# Reading substitutions in a minibinder against a bacterial thioredoxin domain-containing protein

The starting design is a 70-residue minibinder with four helices, and its target is a bacterial thioredoxin domain-containing protein. All structures and binding outcomes described here come from computation rather than measurement.

Target sequence: MSAPPIRATYTLVDHDDRAVTEASYRGRWQLVQFGFTGCRVVCPRALAKLSGVLDEVDAVAGADALVPLYITVDPERDSPEVLKAFLAGSHPRFTGLTGTTAQVEAAKSSFRIFTRRRAAPEGYDVAHTAITYLLDPEGRPARHWADTVDGPVLRDDLIGLLEPAG

Starting binder sequence: NVELKDLQKELSKEDALFIVEFAKQQSKDEAKQKEVIADFIENFFGPPEDEEYQVMSKYMDKLFEKYKNQ

The two are predicted to dock like this:
């Protein structure tokens, strides 16, 4: 018994208002994290871990081998400008991706990301699937991990996958 | 009064099976696999004392037991 595979395709807009798809980064690996700017604890923790891992991976494989992407699950509040400002302060390695509600819903479906709005003191919060994805240089799904994966484990996995075979 | 069919409108059977399969891929240890599933349910449906959690936990336990040996 197996679940349907992840398609890992998207048609979105980056935080500089450029149209992008999974083919836009051909030649480089894509590390894809879903979240949003209004997430108070889980997303900042995940981004902090990923940023630390990326520093270590970049030191070994170079910064050009891997494209870290942060795709919002809350496009209504997360405009390109909002995402850009959010990432520039604490997580400048990441490029933010957003789009219309329809575009984000298609990306979520493609990655099998489930989201659920919940009431919160400042309006609403968005629970979302806590998985980190890796796409290969052809834009195809290669690996995924729970967001709770240990940083050193993720680092070693990434270095192993990104190393040139010769 | 929470019913599974209403929750399945938000989390399809295919999505639930994906999470079970994902949990199996994270570890060979059954206890760890169940922990991944429990964390997922809590994140979306609230803590273990909530009725939504309890309904989903029963359902996903059945799926897990049916397919854990793959």
């Amino acid at each position: 018994m197996s679940a349907p595979p992840i398609r890992a395709t998207y048609t979105l807009v980056d935080h500089d208002d450029r149209a992008v798809t999974e083919a836009s980064y051909r030649g480089r690996w894509q590390l894809v994290q879903f979240g949003f700017t209004g997430c108070r604890v889980v997303c900042p923790r995940a981004l902090a871990k990923l940023s630390g891992v990326l520093d270590e991976v970049d030191a070994v494989a170079g910064a050009d081998a891997l494209v870290p992407l942060y795709i919002t699950v809350d496009p209504e509040r997360d405009s390109p400008e909002v995402l850009k400002a959010f990432l520039a302060g604490s997580h400048p390695r990441f490029t933010g991706l957003t789009g219309t509600t329809a575009q984000v819903e298609a990306a979520k479906s493609s990655f099998r990301i489930f989201t659920r709005r919940r009431a919160a003191p400042e309006g609403y919060d968005v629970a979302h699937t806590a998985i980190t994805y890796l796409l290969d240089p052809e834009g195809r799904p290669a690996r995924h991990w729970a967001d709770t994966v240990d940083g050193p484990v993720l680092r070693d996995d990434l270095i192993g996958l990104l190393e040139p075979a010769g | 009064n929470v019913e599974l069919k209403d929750l399945q409108k938000e989390l399809s059977k295919e999505d639930a099976l994906f999470i079970v399969e994902f949990a199996k891929q994270q570890s060979k240890d059954e206890a760890k696999q169940k922990e991944v599933i429990a964390d997922f349910i809590e994140n979306f449906f609230g803590p273990p004392e909530d009725e939504e959690y309890q309904v989903m936990s029963k359902y996903m336990d059945k799926l897990f037991e049916k397919y854990k040996n793959q």

The binder sits mainly against the target's strands and neighboring loops, which it meets with several phenylalanines. From helix 2, binder F18 rests on target A3, I6, R112 and I131, while binder F22 covers target I131, H144, W145 and A146. From helix 3, binder F44 lies against target F114, T115, R116 and A127. Polar contacts accompany this packing: binder D15 forms a salt bridge with target R112, and binder E10 and E52 both pair with target R116.

Each candidate makes one substitution in the reference, the best design so far, and is compared with it. The starting design is the first reference.

## 1. N43W

The N43W substitution is predicted to severely compromise affinity for the target. In the reference, N43 on binder helix 3 makes a hydrogen bond to the backbone of target H128. The candidate cannot be placed on the target with confidence, so its contacts are unknown. A bulky indole may fit poorly where a small amide serves as a polar link. N43 stays.

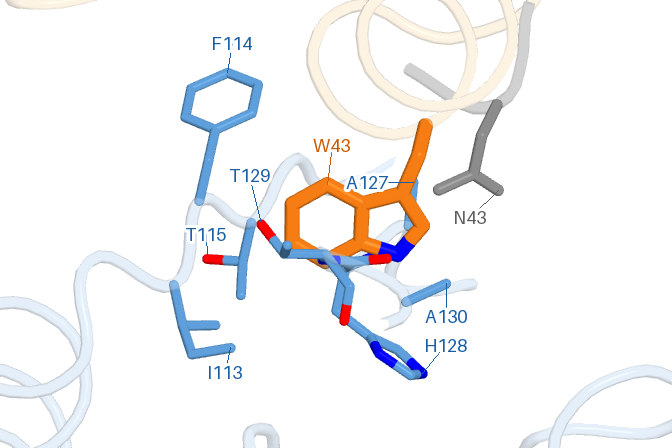
N43W overlaid on the earlier design's pose, with the old side chain in gray, the new one in orange, and target residues including F114, H128 and T129 in blue. Throughout, dashed lines are the polar contacts of just the one model drawn; the description keeps to bonds found in a majority of the models.

## 2. Y67F

Between the reference and the Y67F candidate, neither is predicted to be the better binder. Y67, on binder helix 4, only grazes target M1. Without the hydroxyl, the ring packs against that methionine, while the hydrogen bond from binder N43 to target H128 disappears. These changes may offset each other, or both may be minor. The reference is unchanged.

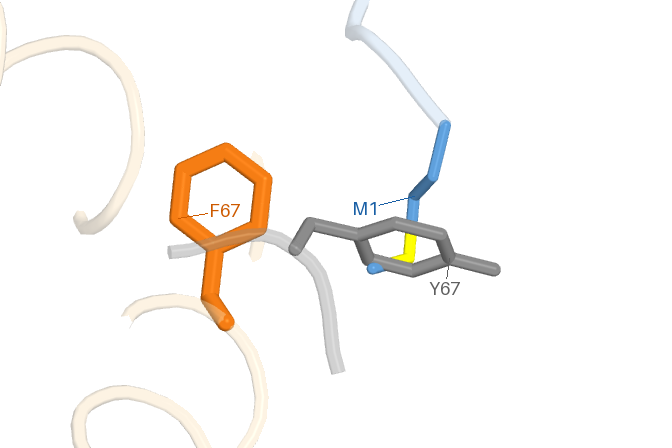
Y67F beside target M1.

## 3. Y67L

For the Y67L candidate, the modelled interface binds about as well as before. Leucine brushes target M1 as lightly as tyrosine does. With three side chains faring alike, binder position 67 appears to need neither a hydroxyl nor an aromatic ring. The reference keeps its tyrosine.

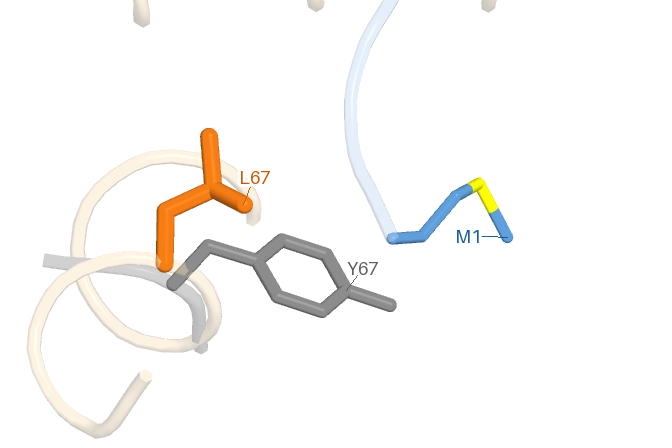
Y67L beside target M1.

## 4. L17W

According to the model, L17W probably leaves recognition of the target intact. L17, on binder helix 2, just reaches target M1 and A3, whereas tryptophan spreads across M1, S2, A3 and P4. Meanwhile, binder F18 loses target A3, and binder N43 loses its hydrogen bond to target H128. Chain ends are often flexible, so covering this one may be worth little. The substitution is not kept.

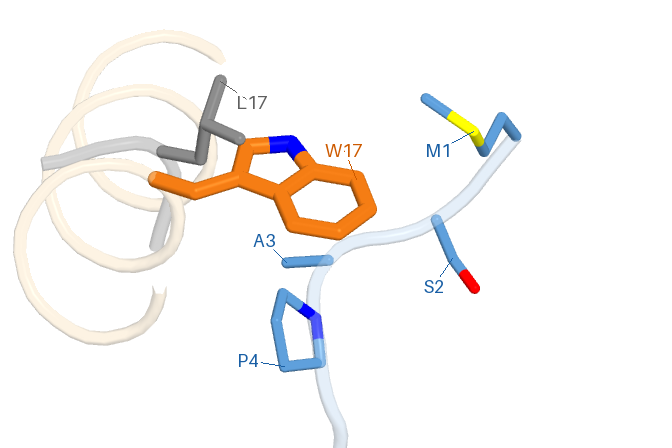
L17W with target M1, S2, A3 and P4.

## 5. L17I

For the L17I candidate, the predicted strength of binding holds steady. Isoleucine, a branched isomer of leucine, replaces the glancing contacts with packing against target S2 and A3. As with tryptophan, closer contact with the target's N terminus brings no clear benefit, and binder L17 remains.

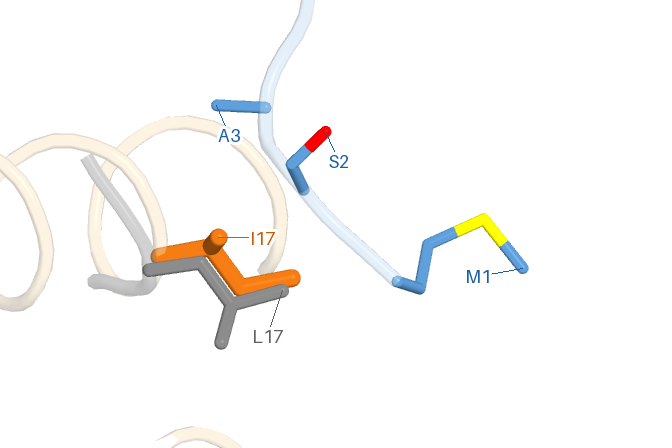
L17I with target M1, S2 and A3.

## 6. E21R

Predicted binding to the target improves with E21R. E21, on binder helix 2, skims target S2 and A3, and the arginine has no lasting contact with the target. Nearby, binder F18 trades target A3 for P5.

These small shifts do not clearly explain the gain. Reversing the charge could alter interactions within the binder or longer-range attraction to the target. The E21R candidate becomes the reference.

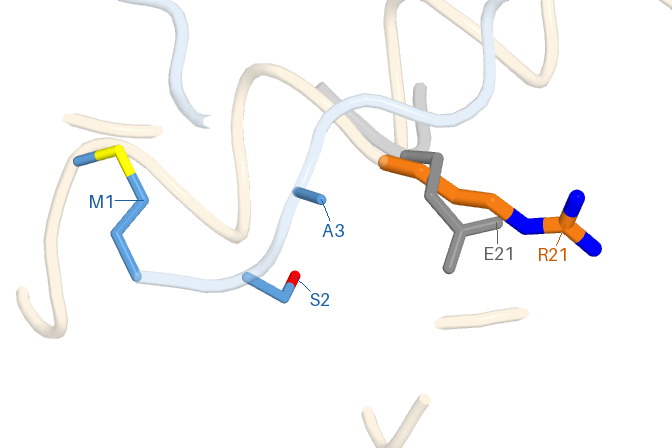
E21R with target M1, S2 and A3.

## 7. K28S

The K28S substitution sharply reduces predicted affinity for the target. K28 lies in the binder loop between helices 2 and 3, without any persistent target contact, and the serine candidate has no reliably predicted binding position. No direct contact accounts for this result, though the loop may help position the helices on either side. K28 is retained.

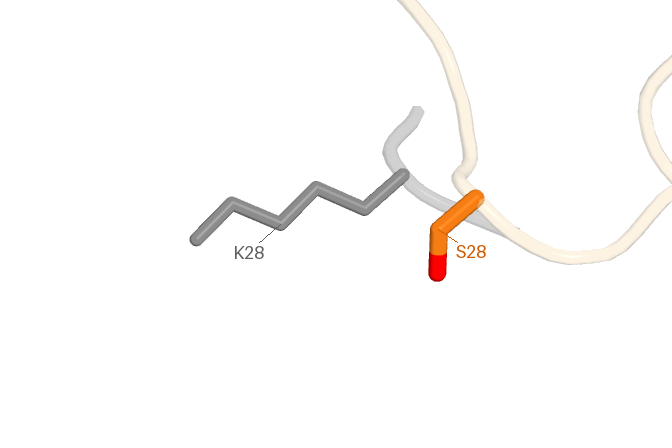
K28S, with no target residue near enough to be shown.

## 8. K24F

Of the reference and the K24F candidate, the better predicted binder is the candidate, by a wide margin. Neither lysine nor phenylalanine at this helix 2 position consistently touches the target, so the contacts leave the gain unexplained. One possibility is that the ring supports the binder's own packing and steadies the helix carrying F18 and F22. K24F joins E21R in the reference.

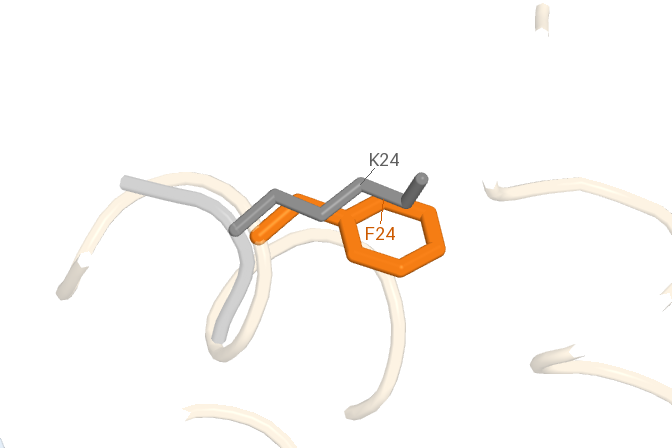
K24F, with no target residue within drawing range.

## 9. F22L

For the F22L candidate, the modelled interface binds worse. F22, on binder helix 2, spans target I131, H144, W145 and A146, all in strands. Leucine keeps only I131 and A146, and a hydrogen bond that binder Q26 makes to the backbone of target H144 in the reference is also lost. Hydrophobic character alone seems insufficient here, as the patch appears to suit a broad, flat ring. F22 stays.

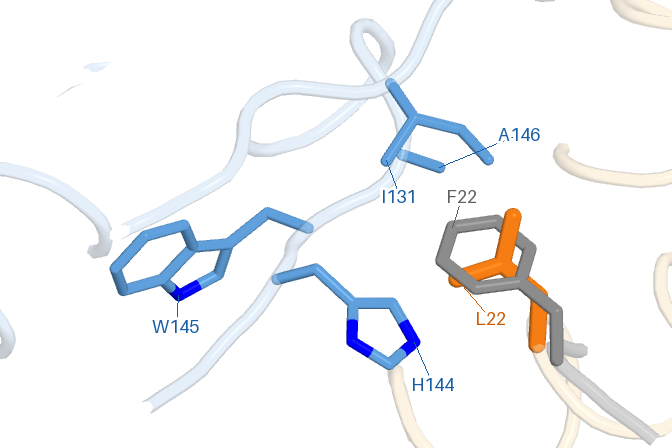
F22L against target I131, H144, W145 and A146.

## 10. F44N

According to the model, F44N probably impairs recognition of the target severely. In the current reference, F44 on binder helix 3 contacts target F114, T115, R116, A127 and H128. Asparagine preserves the backbone hydrogen bond to R116 and adds a bond to the backbone of H128, but packs against only F114 and A127.

The surroundings of target F114 also change: binder D15, F18 and I19 leave it, while E10 and F45 move in. An extra hydrogen bond apparently cannot replace a large nonpolar side chain that helps organize this region. The candidate is set aside.

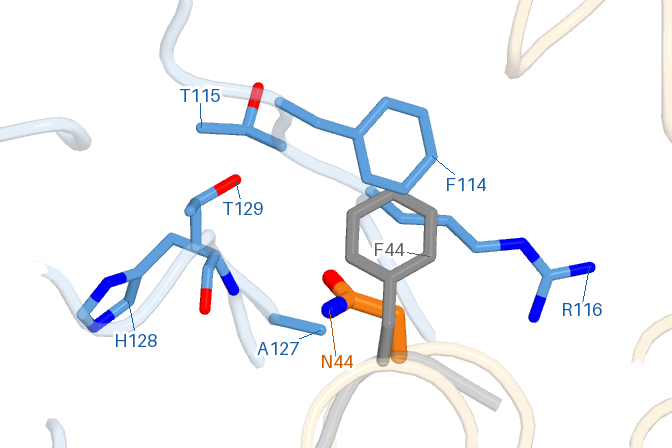
F44N among target F114, T115, R116, A127 and H128.

## 11. D39S

For the D39S candidate, the predicted strength of binding grows. D39, on binder helix 3, rests against target T148, while serine instead makes a hydrogen bond to neighboring D147. Binder N43 also gains a hydrogen bond to target D147, and binder Q26 and E35 settle against target A146 and T148, respectively.

A plausible reading is that replacing a carboxylate with a small hydrogen-bond donor relieves repulsion from D147 and lets this target loop fit more closely. The reference now carries E21R, K24F and D39S.

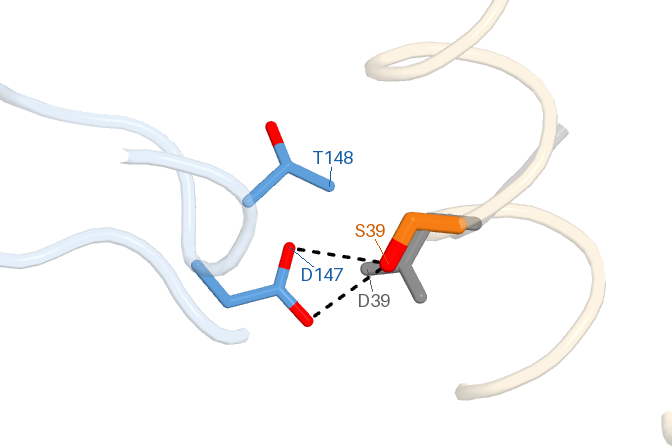
D39S beside target D147 and T148.

## 12. E14K

Predicted binding to the target is preserved under E14K. At this position on binder helix 2, glutamate and lysine both make only marginal contact with target R112. Lysine near arginine could be repulsive, but the two seem too loosely associated for that to matter. E14 remains.

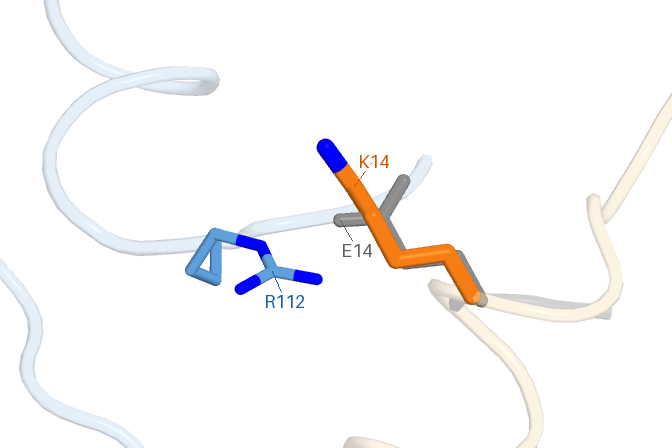
E14K near target R112.

## 13. E10W

The E10W substitution is expected to spare affinity for the target. E10, on binder helix 1, lies against target R116, although the starting salt bridge is absent in the current reference. Tryptophan packs there too, while binder F44 loses its backbone hydrogen bond to that arginine and binder F45 loses its packing against it. Indole rings can interact favorably with arginine, which may compensate. The reference stands.

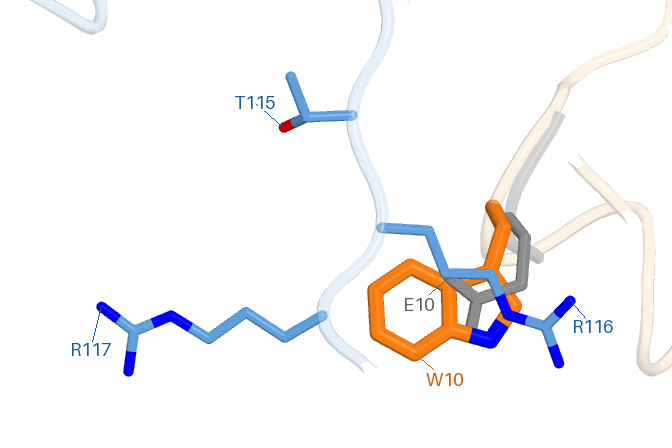
E10W with target T115, R116 and R117.

## 14. F44L

Between the reference and the F44L candidate, the reference is predicted to bind better. Leucine retains packing with target F114, T115, R116 and H128 and the backbone hydrogen bond to R116, exchanging A127 for T129. Binder F18 and F40 pick up contacts, but binder F22, Q26 and E35 lose interactions with target W145, H144 and T148, respectively.

The penalty is smaller than that of asparagine against its own reference. This suggests that nonpolar bulk does part of the job, while the ring seats the wider interface better. F44 is kept.

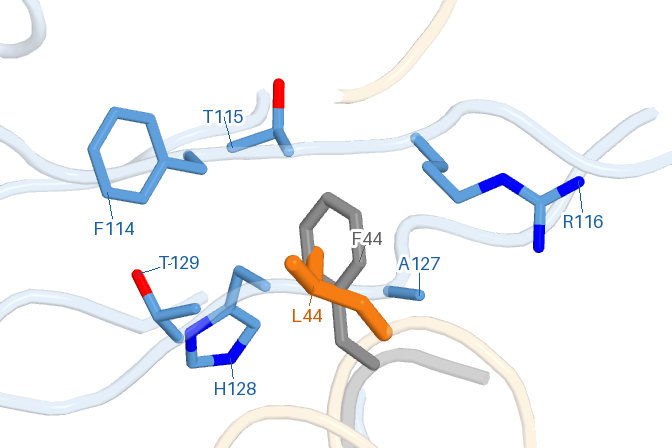
F44L among target F114, R116, A127, H128 and T129.

## 15. E35K

For the E35K candidate, the modelled interface binds much the same. Both side chains reach from binder helix 3 to lie against target T148. The contact may rely on the methylene groups that glutamate and lysine share, with little role for the terminal charge. E35K is not carried forward.

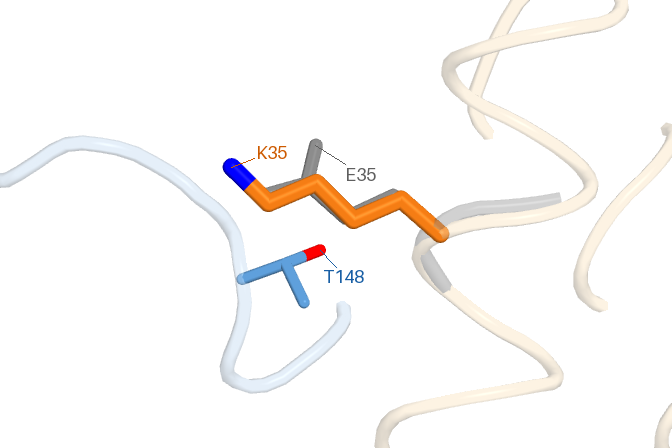
E35K beside target T148.

## 16. F22L

According to the model, F22L, now in a reference that includes D39S, probably impairs recognition of the target. Leucine again holds target I131 and A146 while giving up H144 and W145. Binder Q26 loses both its hydrogen bond to the backbone of target H144 and its packing against W145. Similar losses in two backgrounds strengthen the case for the ring, and F22 stays.

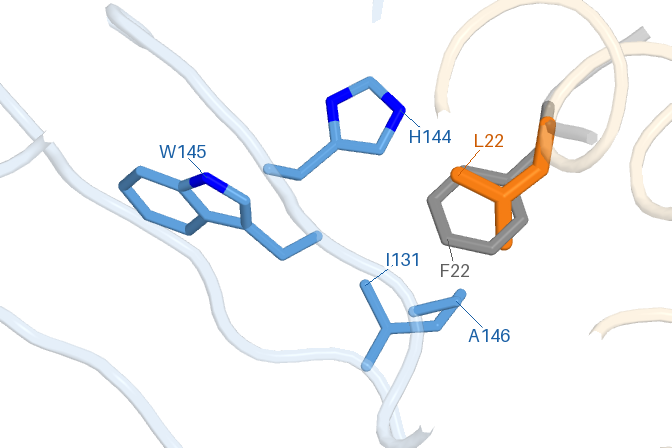
F22L with target I131, H144, W145 and A146.

## 17. Q8L

For the Q8L candidate, the computed strength of binding persists. Position 8, on binder helix 1, makes no sustained target contact as either glutamine or leucine. The added hydrophobic surface apparently finds no partner on the target, and the reference keeps Q8.

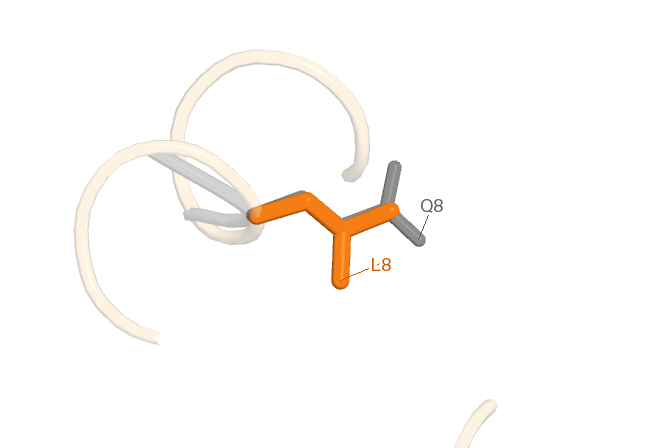
Q8L, with no target residue close enough to appear.

## 18. D15W

Predicted binding to the target is greatly impaired under D15W. D15, on binder helix 2, forms a salt bridge with target R112 and touches F114. Tryptophan keeps the F114 contact but cannot supply the charge pair. Binder L11 and I19 also lose target F114, and binder F18 loses target I6.

New contacts from binder L11, F18 and F40 do not make up the difference. Lost charge and added bulk may both contribute, and this substitution cannot separate them. D15 is retained.

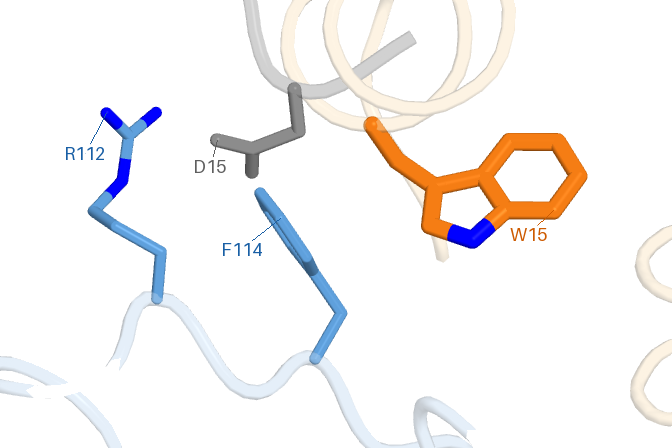
D15W with target R112 and F114.

## 19. S39G

The S39G substitution is predicted to weaken affinity for the target substantially. Glycine removes the hydroxyl that bonds to target D147 and makes no stable target contact of its own. Binder Q26, E35 and F40 also lose their packing against target A146, T148 and F114, respectively.

Since glycine is uncharged too, serine's advantage over aspartate may involve its hydrogen bond as well as the removal of charge. Glycine may additionally loosen binder helix 3. S39 stays.

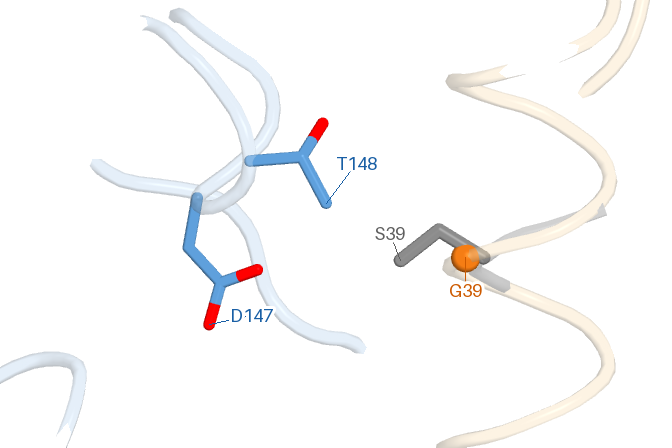
S39G beside target D147 and T148.

## The final design and what the target favors

The best design is candidate 11, which carries E21R, K24F and D39S. It has a confidently modelled interface and is predicted to bind far better than the starting design.

Final binder sequence: NVELKDLQKELSKEDALFIVRFAFQQSKDEAKQKEVIASFIENFFGPPEDEEYQVMSKYMDKLFEKYKNQ

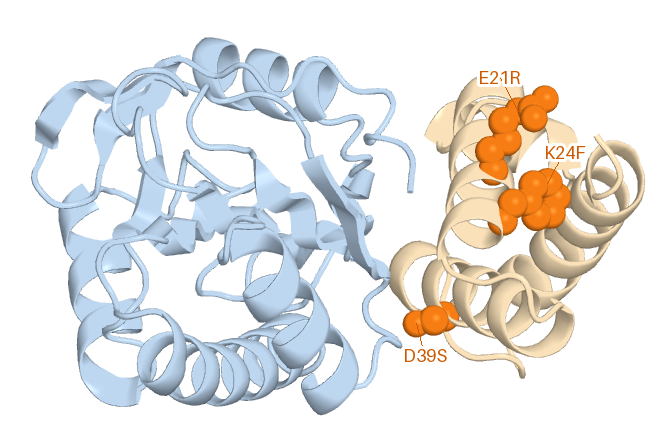
The whole final complex, with the target in pale blue, the binder in pale orange, and the side chains changed by E21R, K24F and D39S as orange spheres.

The predictions favor a binder with phenylalanine at two anchor positions. Binder F22 covers the target strand patch of I131, H144, W145 and A146, and binder F44 lies across target F114 to R116, A127 and H128. Binder L11, F18, I19 and F40 add nonpolar packing around target F114, although their individual contributions are untested.

Beside these anchors, the favored side chains are compact and polar: aspartate at binder position 15 for target R112, and serine at 39 and asparagine at 43 for target D147. Away from direct contact, the predictions prefer binder R21, F24 and K28, for reasons the contacts do not reveal. Binder positions 8, 10, 14, 17, 35 and 67 tolerate the substitutions tried without a clear gain.

The predictions argue against shrinking either aromatic anchor, putting tryptophan at binder position 15 or 43, and using serine at 28. At position 39, they disfavor both aspartate and glycine, preferring a small, neutral side chain that can donate a hydrogen bond to the target.